Mutating a minibinder against a bacterial tRNA-binding domain-containing protein

The target is a bacterial tRNA-binding domain-containing protein, with this sequence: MRLERLPAGANLPVMENKMPVYAMKVTEKNAHEKTDQLFIYTFESSAHGARTIVANLSNTYEVGDVAGIAVEGTVLPGLVIKPRKVFGIHSDGMAMGKVDVPPDTDLTEHFNADRKPRPFKVTIEVTVEAPYAEDAEKIGAKAIGKGKGAVVSSVEA

The starting minibinder is: QHFIDGELRMRFKKNKDGTATLDIVGIDKKTGKELTLKEYFKGNPELAKKVEEKVEFYKNKAKGSNIFRVEYIAFQVIEEIEELIEAQ

Computed backbone of the complex, before any changes:
Amino acid sequence: MRLERLPAGANLPVMENKMPVYAMKVTEKNAHEKTDQLFIYTFESSAHGARTIVANLSNTYEVGDVAGIAVEGTVLPGLVIKPRKVFGIHSDGMAMGKVDVPPDTDLTEHFNADRKPRPFKVTIEVTVEAPYAEDAEKIGAKAIGKGKGAVVSSVEA
Amino acid sequence: QHFIDGELRMRFKKNKDGTATLDIVGIDKKTGKELTLKEYFKGNPELAKKVEEKVEFYKNKAKGSNIFRVEYIAFQVIEEIEELIEAQ
Repeated sequence: MRLERLPAGANLPVMENKMPVYAMKVTEKNAHEKTDQLFIYTFESSAHGARTIVANLSNTYEVGDVAGIAVEGTVLPGLVIKPRKVFGIHSDGMAMGKVDVPPDTDLTEHFNADRKPRPFKVTIEVTVEAPYAEDAEKIGAKAIGKGKGAVVSSVEA
Repeated sequence: QHFIDGELRMRFKKNKDGTATLDIVGIDKKTGKELTLKEYFKGNPELAKKVEEKVEFYKNKAKGSNIFRVEYIAFQVIEEIEELIEAQ
């Protein structure tokens, strides 16, 4: 569905159709020419076509296996998926391990992907020199605003 | 001139708690021998230092991560090491 009041001709965001992680089936497995640590896989599904994914020996698949695939732009805990060139071969996403579901199954919730922004209380520690605690607080706040300090904790508020 | 004739290798260790650790080492193509980064880049000590610092940074970033996230981080490290080599 498209909102009538948005600019014409734009590919408008359609939140219901975004699927950051979904199941795909391995249709090809090829050795990597430059290293014996990697295989190059083709993953396919009816709804999403084909993707080339590079994975190492600790994350291996065989033709016919089904795995979760996180696509470009997917936000996972601590990382954002983007296309990578790995020893000269482009990898179009990340394989998240084998799954026991049909291809095209939406796995976004299963992998805790693309969570909506939530408030967090972030504690940052910085050391400053000042004659009194009140002065130190102002100096410290300014230092944190400049990107100084170390993150001590991050807790959902 | 920046490194010996060889290749970089990702090293993973899967811990019992489901987390994994990452390291980056070199392989001498002529002997098959595993090399430290200092040995691999011995012809360019300044590059070796930059690579070691980058690897250490990402090893720390990978702490507590599962094997899949560690693999993704490893790919990022390799890409950035290749960029450092090209910048020479």

All structures here are computational predictions, and every effect is calculated from the predicted interface rather than measured.

The first variant carries E82I, in the binder's third helix, and the modelled interaction gets weaker. E82 only grazes target F87. Isoleucine might seem a better neighbor for an aromatic ring, but the variant has no reliably predicted binding arrangement, and so slight a contact does not explain why. The starting design remains the parent sequence.

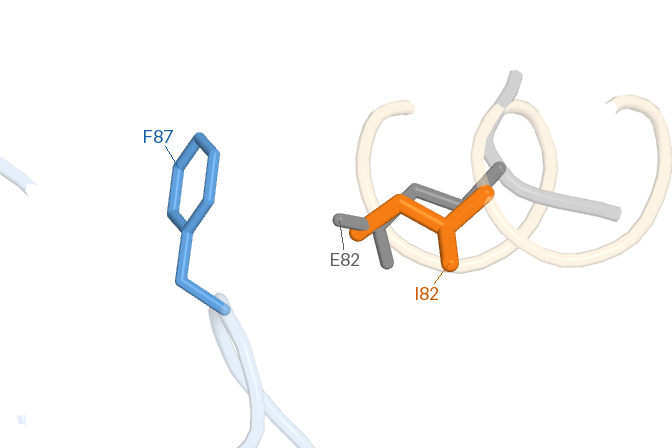
E82I beside target F87, with the old side chain in gray, the new one in orange and target residues in blue. These views use one predicted model apiece and draw its polar contacts as dashes; the text goes by what most predictions agree on, which may be fewer bonds.

Pairing E71V with E79A, both in helix 3, weakens the modelled interaction. In the parent, E71 lies against target A55, N56 and N59 and hydrogen bonds to both asparagines, while E79 forms a salt bridge with target R84. Neither valine nor alanine can supply those polar bonds. The binder's placement becomes uncertain, and either mutation could be responsible.

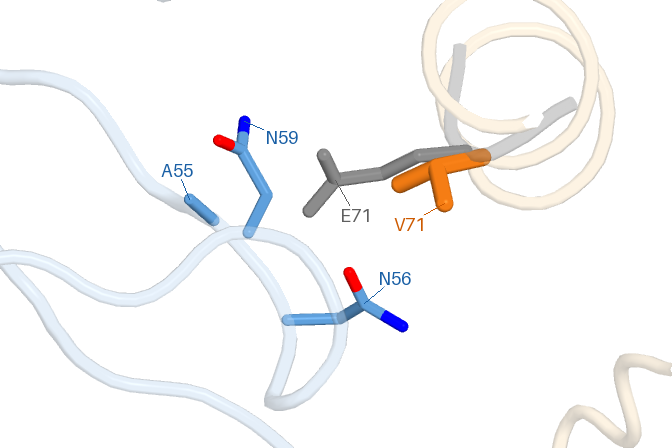
E71V with target A55, N56 and N59.

With F68Y, also in helix 3, the modelled interaction is about as strong as before. Tyrosine rests on target N59, M96 and G97 just as phenylalanine does, so the added hydroxyl seems to be accommodated without contributing much. The parent keeps F68.

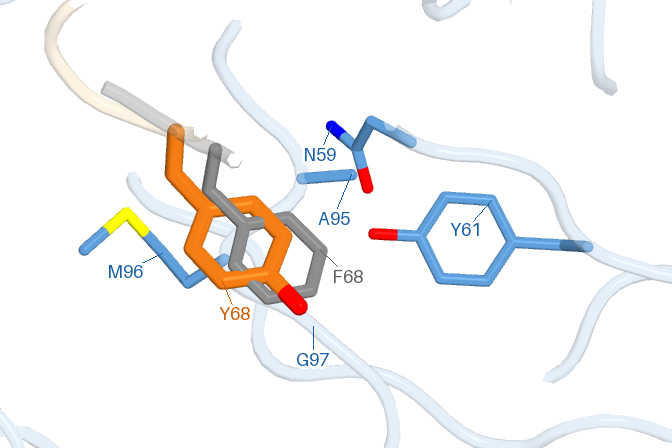
F68Y with target N59, Y61, A95, M96 and G97.

F12L, in the binder's first strand, makes the modelled interaction stronger. Phenylalanine sits against target N56, whereas leucine meets target L57. Binder M10 gains contact with target L57 and F87, and binder F68 with target S58, although binder E71 gives up hydrogen bonds to the target's N56 and N59 side chains. The smaller residue may let the strand settle into better nonpolar packing. This variant becomes the parent sequence.

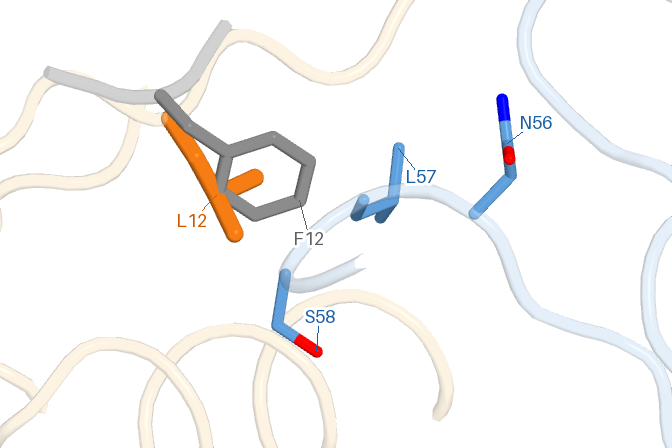
F12L with target N56, L57 and S58.

The modelled interaction weakens when R69Y and E82A are combined in helix 3. R69 hydrogen bonds to the backbone of target P77 and leans on target L79. Tyrosine loses that bond while spreading over target L76, P77, L79 and M94, and alanine loses E82's contact with target F87. The binder shifts, drawing its M10 away from target L38, L57 and F87. The cost cannot be assigned to either mutation alone.

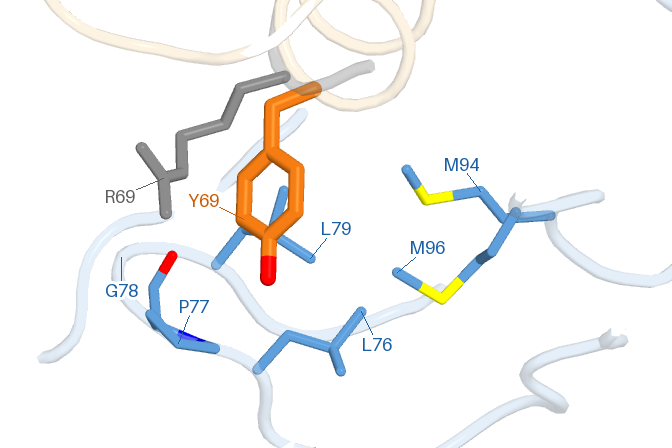
R69Y with target L76, P77, G78, L79, M94 and M96.

E71R leaves the modelled interaction much weaker. In the current parent, E71 hydrogen bonds to the backbone of target L57 and S58 and to the S58 side chain. A carboxylate suits backbone NH groups because it accepts hydrogen bonds, whereas arginine is a longer, positively charged donor. That mismatch may be why no dependable complex emerges.

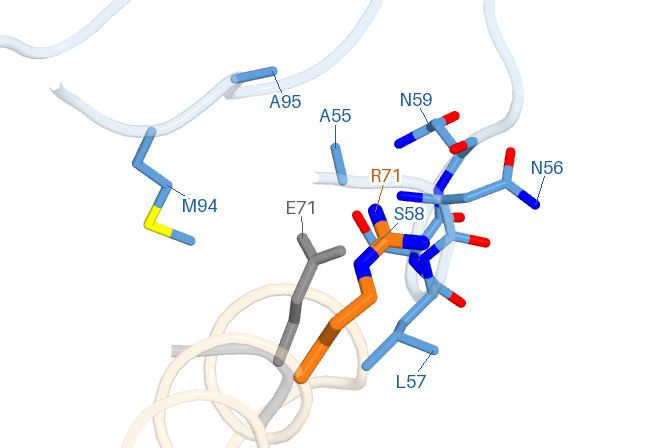
E71R, overlaid on the parent's pose, with target A55 through N59, M94 and A95.

E79P also weakens the modelled interaction sharply, and the binder has no clear position on the target. Glutamate here lies against target R84 and pairs with its charge. Proline removes the salt bridge and, lacking a backbone NH, probably disturbs helix 3 too, so this variant says little about the salt bridge by itself.

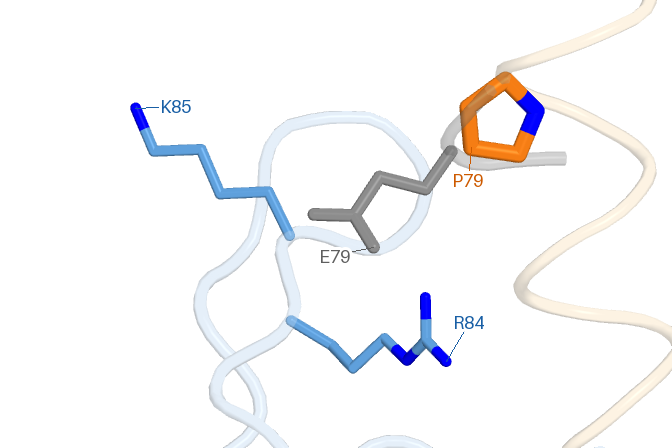
E79P with target R84 and K85.

Under M10Q and F68Y together, the modelled interaction becomes far weaker, with no trustworthy placement. M10, in strand 1, makes a backbone hydrogen bond to target Q37 and nestles among target Q37, L38, L57 and F87; binder F68 covers target S58, M96 and G97. Since F68Y was neutral earlier, suspicion falls on putting polar glutamine in a largely nonpolar patch. That test used a different parent, however, so the blame is uncertain.

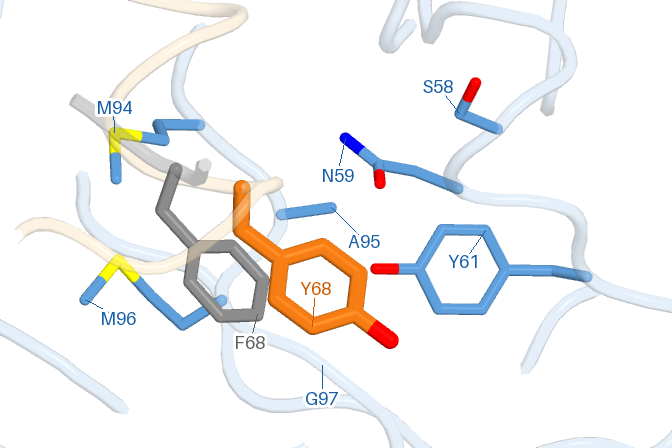
F68Y with target S58, N59, Y61 and M94 through G97.

Introducing E71F gives a much weaker modelled interaction. Phenylalanine cannot replace the glutamate's hydrogen bonds to target L57 and S58, and its bulky ring may leave the polar groups there without partners. Again the prediction cannot place the binder with confidence.

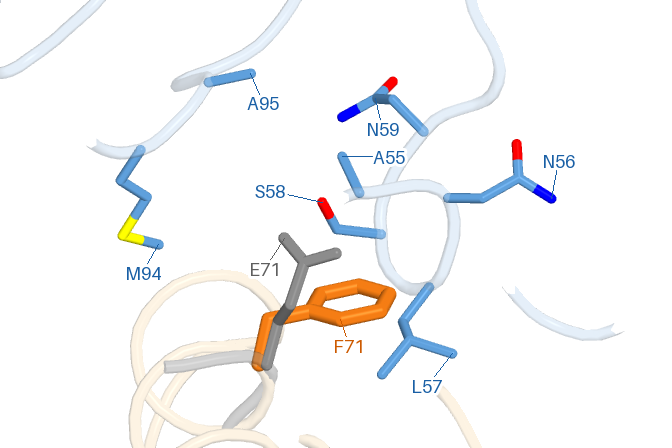
E71F, overlaid on the parent's pose, with target A55 through N59, M94 and A95.

After E7D, in strand 1, the modelled interaction is weaker. E7 sits near the like charge of target D36, while the shorter aspartate just brushes target K34. That looks harmless locally, but binder M10 and L12 trade target L57 for N56, and M10 also leaves target F87. The loss of packing gained with F12L may account for the result.

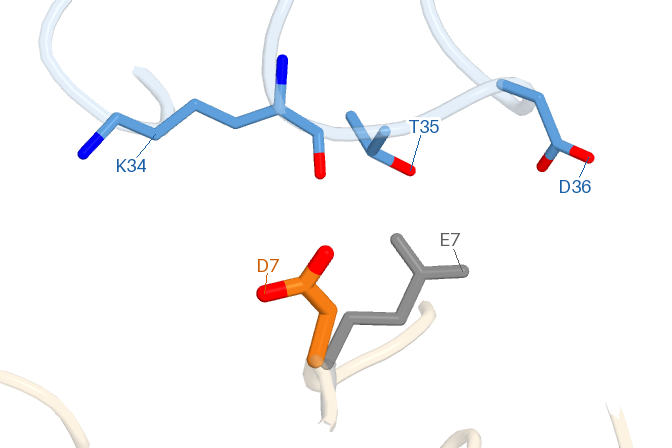
E7D with target K34, T35 and D36.

F68W with E79Y makes the modelled interaction weaker. Tryptophan keeps target M96 and reaches target F111, but gives up the phenylalanine's contacts with target S58 and G97. Tyrosine replaces the salt bridge to target R84 with a glancing touch on target K85. Binder M10 and L12 again lose target L57. The larger rings appear to disturb the fit, though their separate effects are unknown.

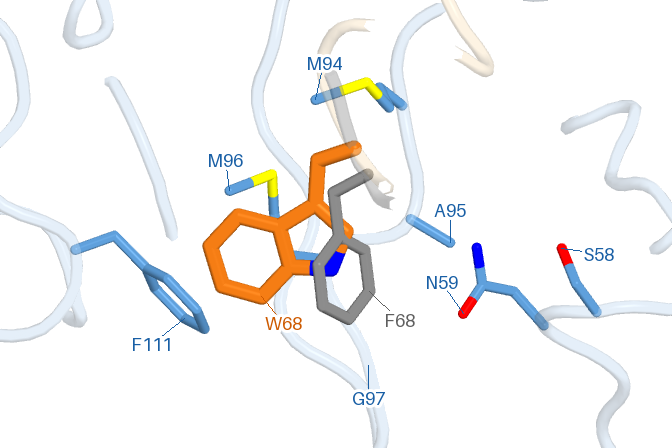
F68W with target S58, N59, M94 through G97 and F111.

R69M leaves the strength of the modelled interaction essentially unchanged. Methionine drops arginine's hydrogen bond to the backbone of target P77, keeps target L79 and adds target L76 and M94. Binder Y72 also loses its bond to the backbone of target V80. Extra nonpolar packing plausibly offsets the lost bonds, and the parent retains R69.

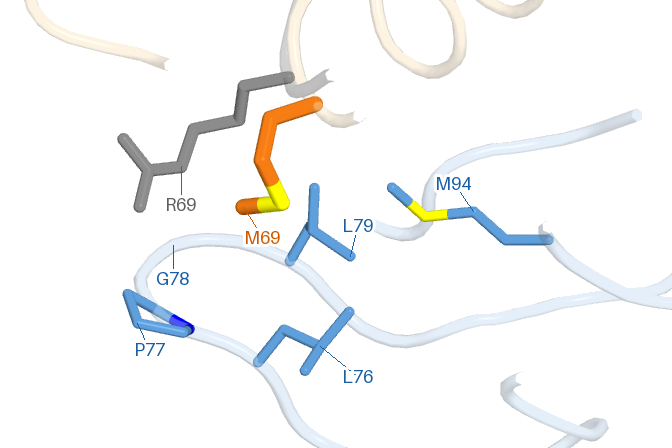
R69M with target L76, P77, G78, L79 and M94.

On its own, E71V makes the modelled interaction far weaker and leaves the complex poorly defined. Valine is short, branched and unable to make the glutamate's hydrogen bonds to target L57 and S58. Positive, aromatic and small nonpolar replacements have now all fared badly, which suggests this site needs a hydrogen bond acceptor with glutamate's reach.

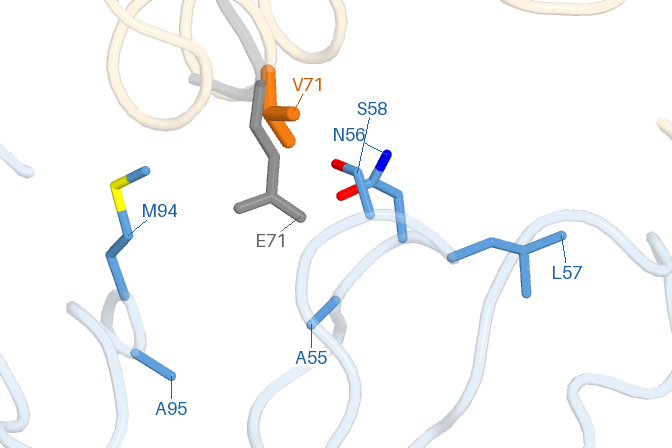
E71V with target A55 through S58, M94 and A95.

With R9T, in strand 1, the modelled interaction gets stronger. Arginine forms a salt bridge with target D36 and lies along target Q37; threonine instead hydrogen bonds to target T35. Binder L12 gains a backbone hydrogen bond to target S58, binder K14 also meets S58, and binder E7 no longer sits close to target D36. Binder M10 loses target L57 and its backbone bond to target Q37. Threonine favors strands and may permit a better overall seating, worth more than the salt bridge. R9T joins F12L in the parent sequence.

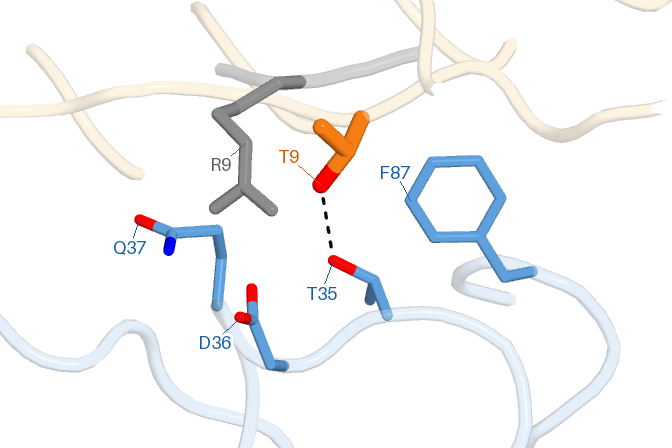
R9T with target T35, D36, Q37 and F87.

The modelled interaction is much weaker with Y72I, in helix 3. Tyrosine lies across target L79, V80 and M94 and hydrogen bonds to the V80 backbone. Isoleucine is hydrophobic but offers neither a broad ring nor a hydroxyl, and losing both probably explains why no convincing complex is predicted.

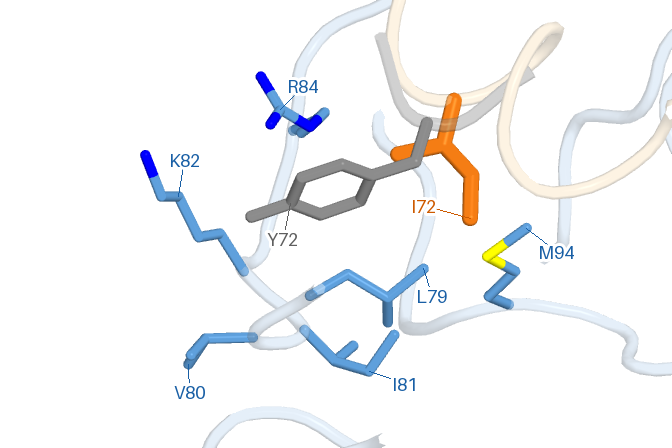
Y72I, overlaid on the parent's pose, with target L79 through K82, R84 and M94.

Combining M10L and K13E in strand 1 makes little difference to the modelled interaction. Leucine contacts target L38 as methionine does, and residue 13 only skims target S58 with either charge. Binder L8 picks up target F87, and binder E71 exchanges packing against target N56 for a hydrogen bond. The pair seems tolerated, but neither mutation is carried forward from this variant.

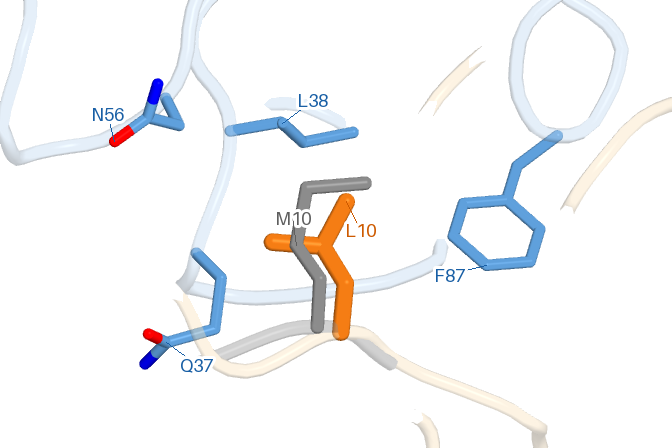
M10L with target Q37, L38, N56 and F87.

S65T, in a binder loop, yields a weaker modelled interaction. Neither serine nor threonine makes lasting contact with the target, though binder K14 loses its contact with target S58. The extra methyl group may alter the loop's shape, but the contacts offer no direct explanation.

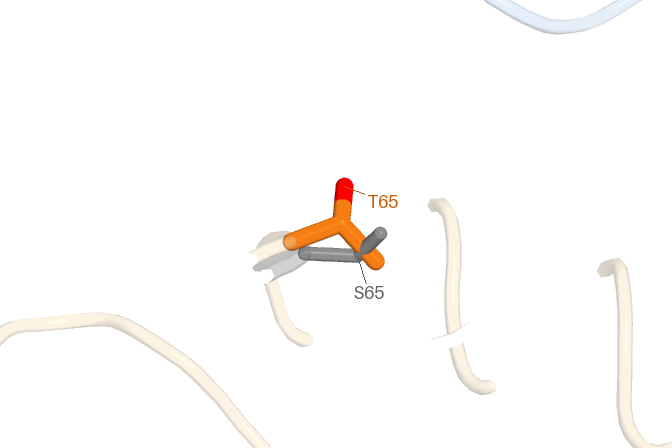
S65T, with no target residue near enough to draw.

M10L together with L22F strengthens the modelled interaction. Where methionine rests on target L38, leucine lightly touches target Q37, L38, N56 and F87. Residue 22, in the binder's second strand, has no persistent target contact before or after. Binder L8 gains target F87, and binder E71 gains target M94 and a hydrogen bond to target N56, while the salt bridge from binder E79 to target R84 disappears. M10L made no clear difference alongside K13E, so F22 may help through the binder's own packing, but neither mutation is tested alone. Both are kept.

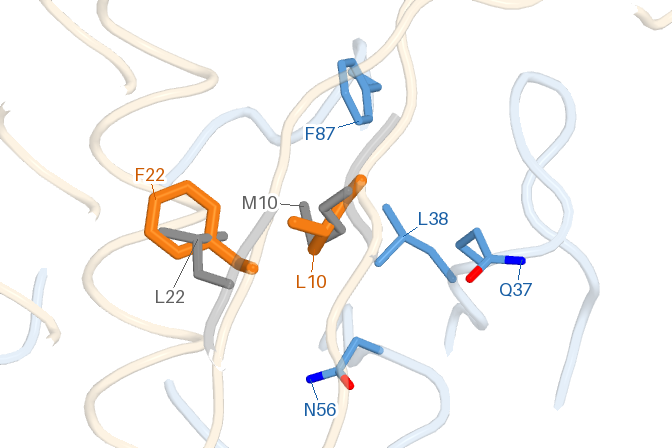
M10L and L22F with target Q37, L38, N56 and F87.

This variant is the best overall. It carries R9T, M10L, F12L and L22F, its interface is confidently predicted, and its modelled interaction is far stronger than the starting design's.

The final sequence is: QHFIDGELTLRLKKNKDGTATFDIVGIDKKTGKELTLKEYFKGNPELAKKVEEKVEFYKNKAKGSNIFRVEYIAFQVIEEIEELIEAQ

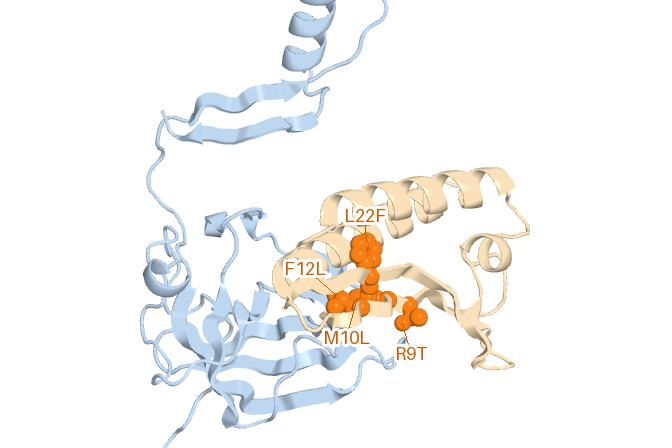
The final complex, with the target in pale blue, the binder in pale orange and side chains that differ from the start as orange spheres.

For this target, the predictions favor a helix that combines aromatic packing with well-placed hydrogen bonds. Binder position 71 favors glutamate, bonding to the target's N56 to N59 stretch, and position 72 favors tyrosine, covering target L79 and M94 while bonding to the V80 backbone. Position 68 takes phenylalanine over target M96 and G97, or tyrosine in the starting design, and position 69 accepts arginine or methionine beside target L79. Binder F75 packs against target L38, V54 and V86, Q76 bonds to target R84, and I78 meets target F87, although none of these three is varied.

Along the binder's first strand, the predictions favor threonine at 9 to bond with target T35, leucine or methionine at 10, and leucine over phenylalanine at 12. They disfavor replacing E71 or Y72, putting proline in helix 3, and the small changes E7D, S65T and E82I. With less certainty, they also argue against a polar residue at 10 and added aromatic bulk at 68, 69 and 79.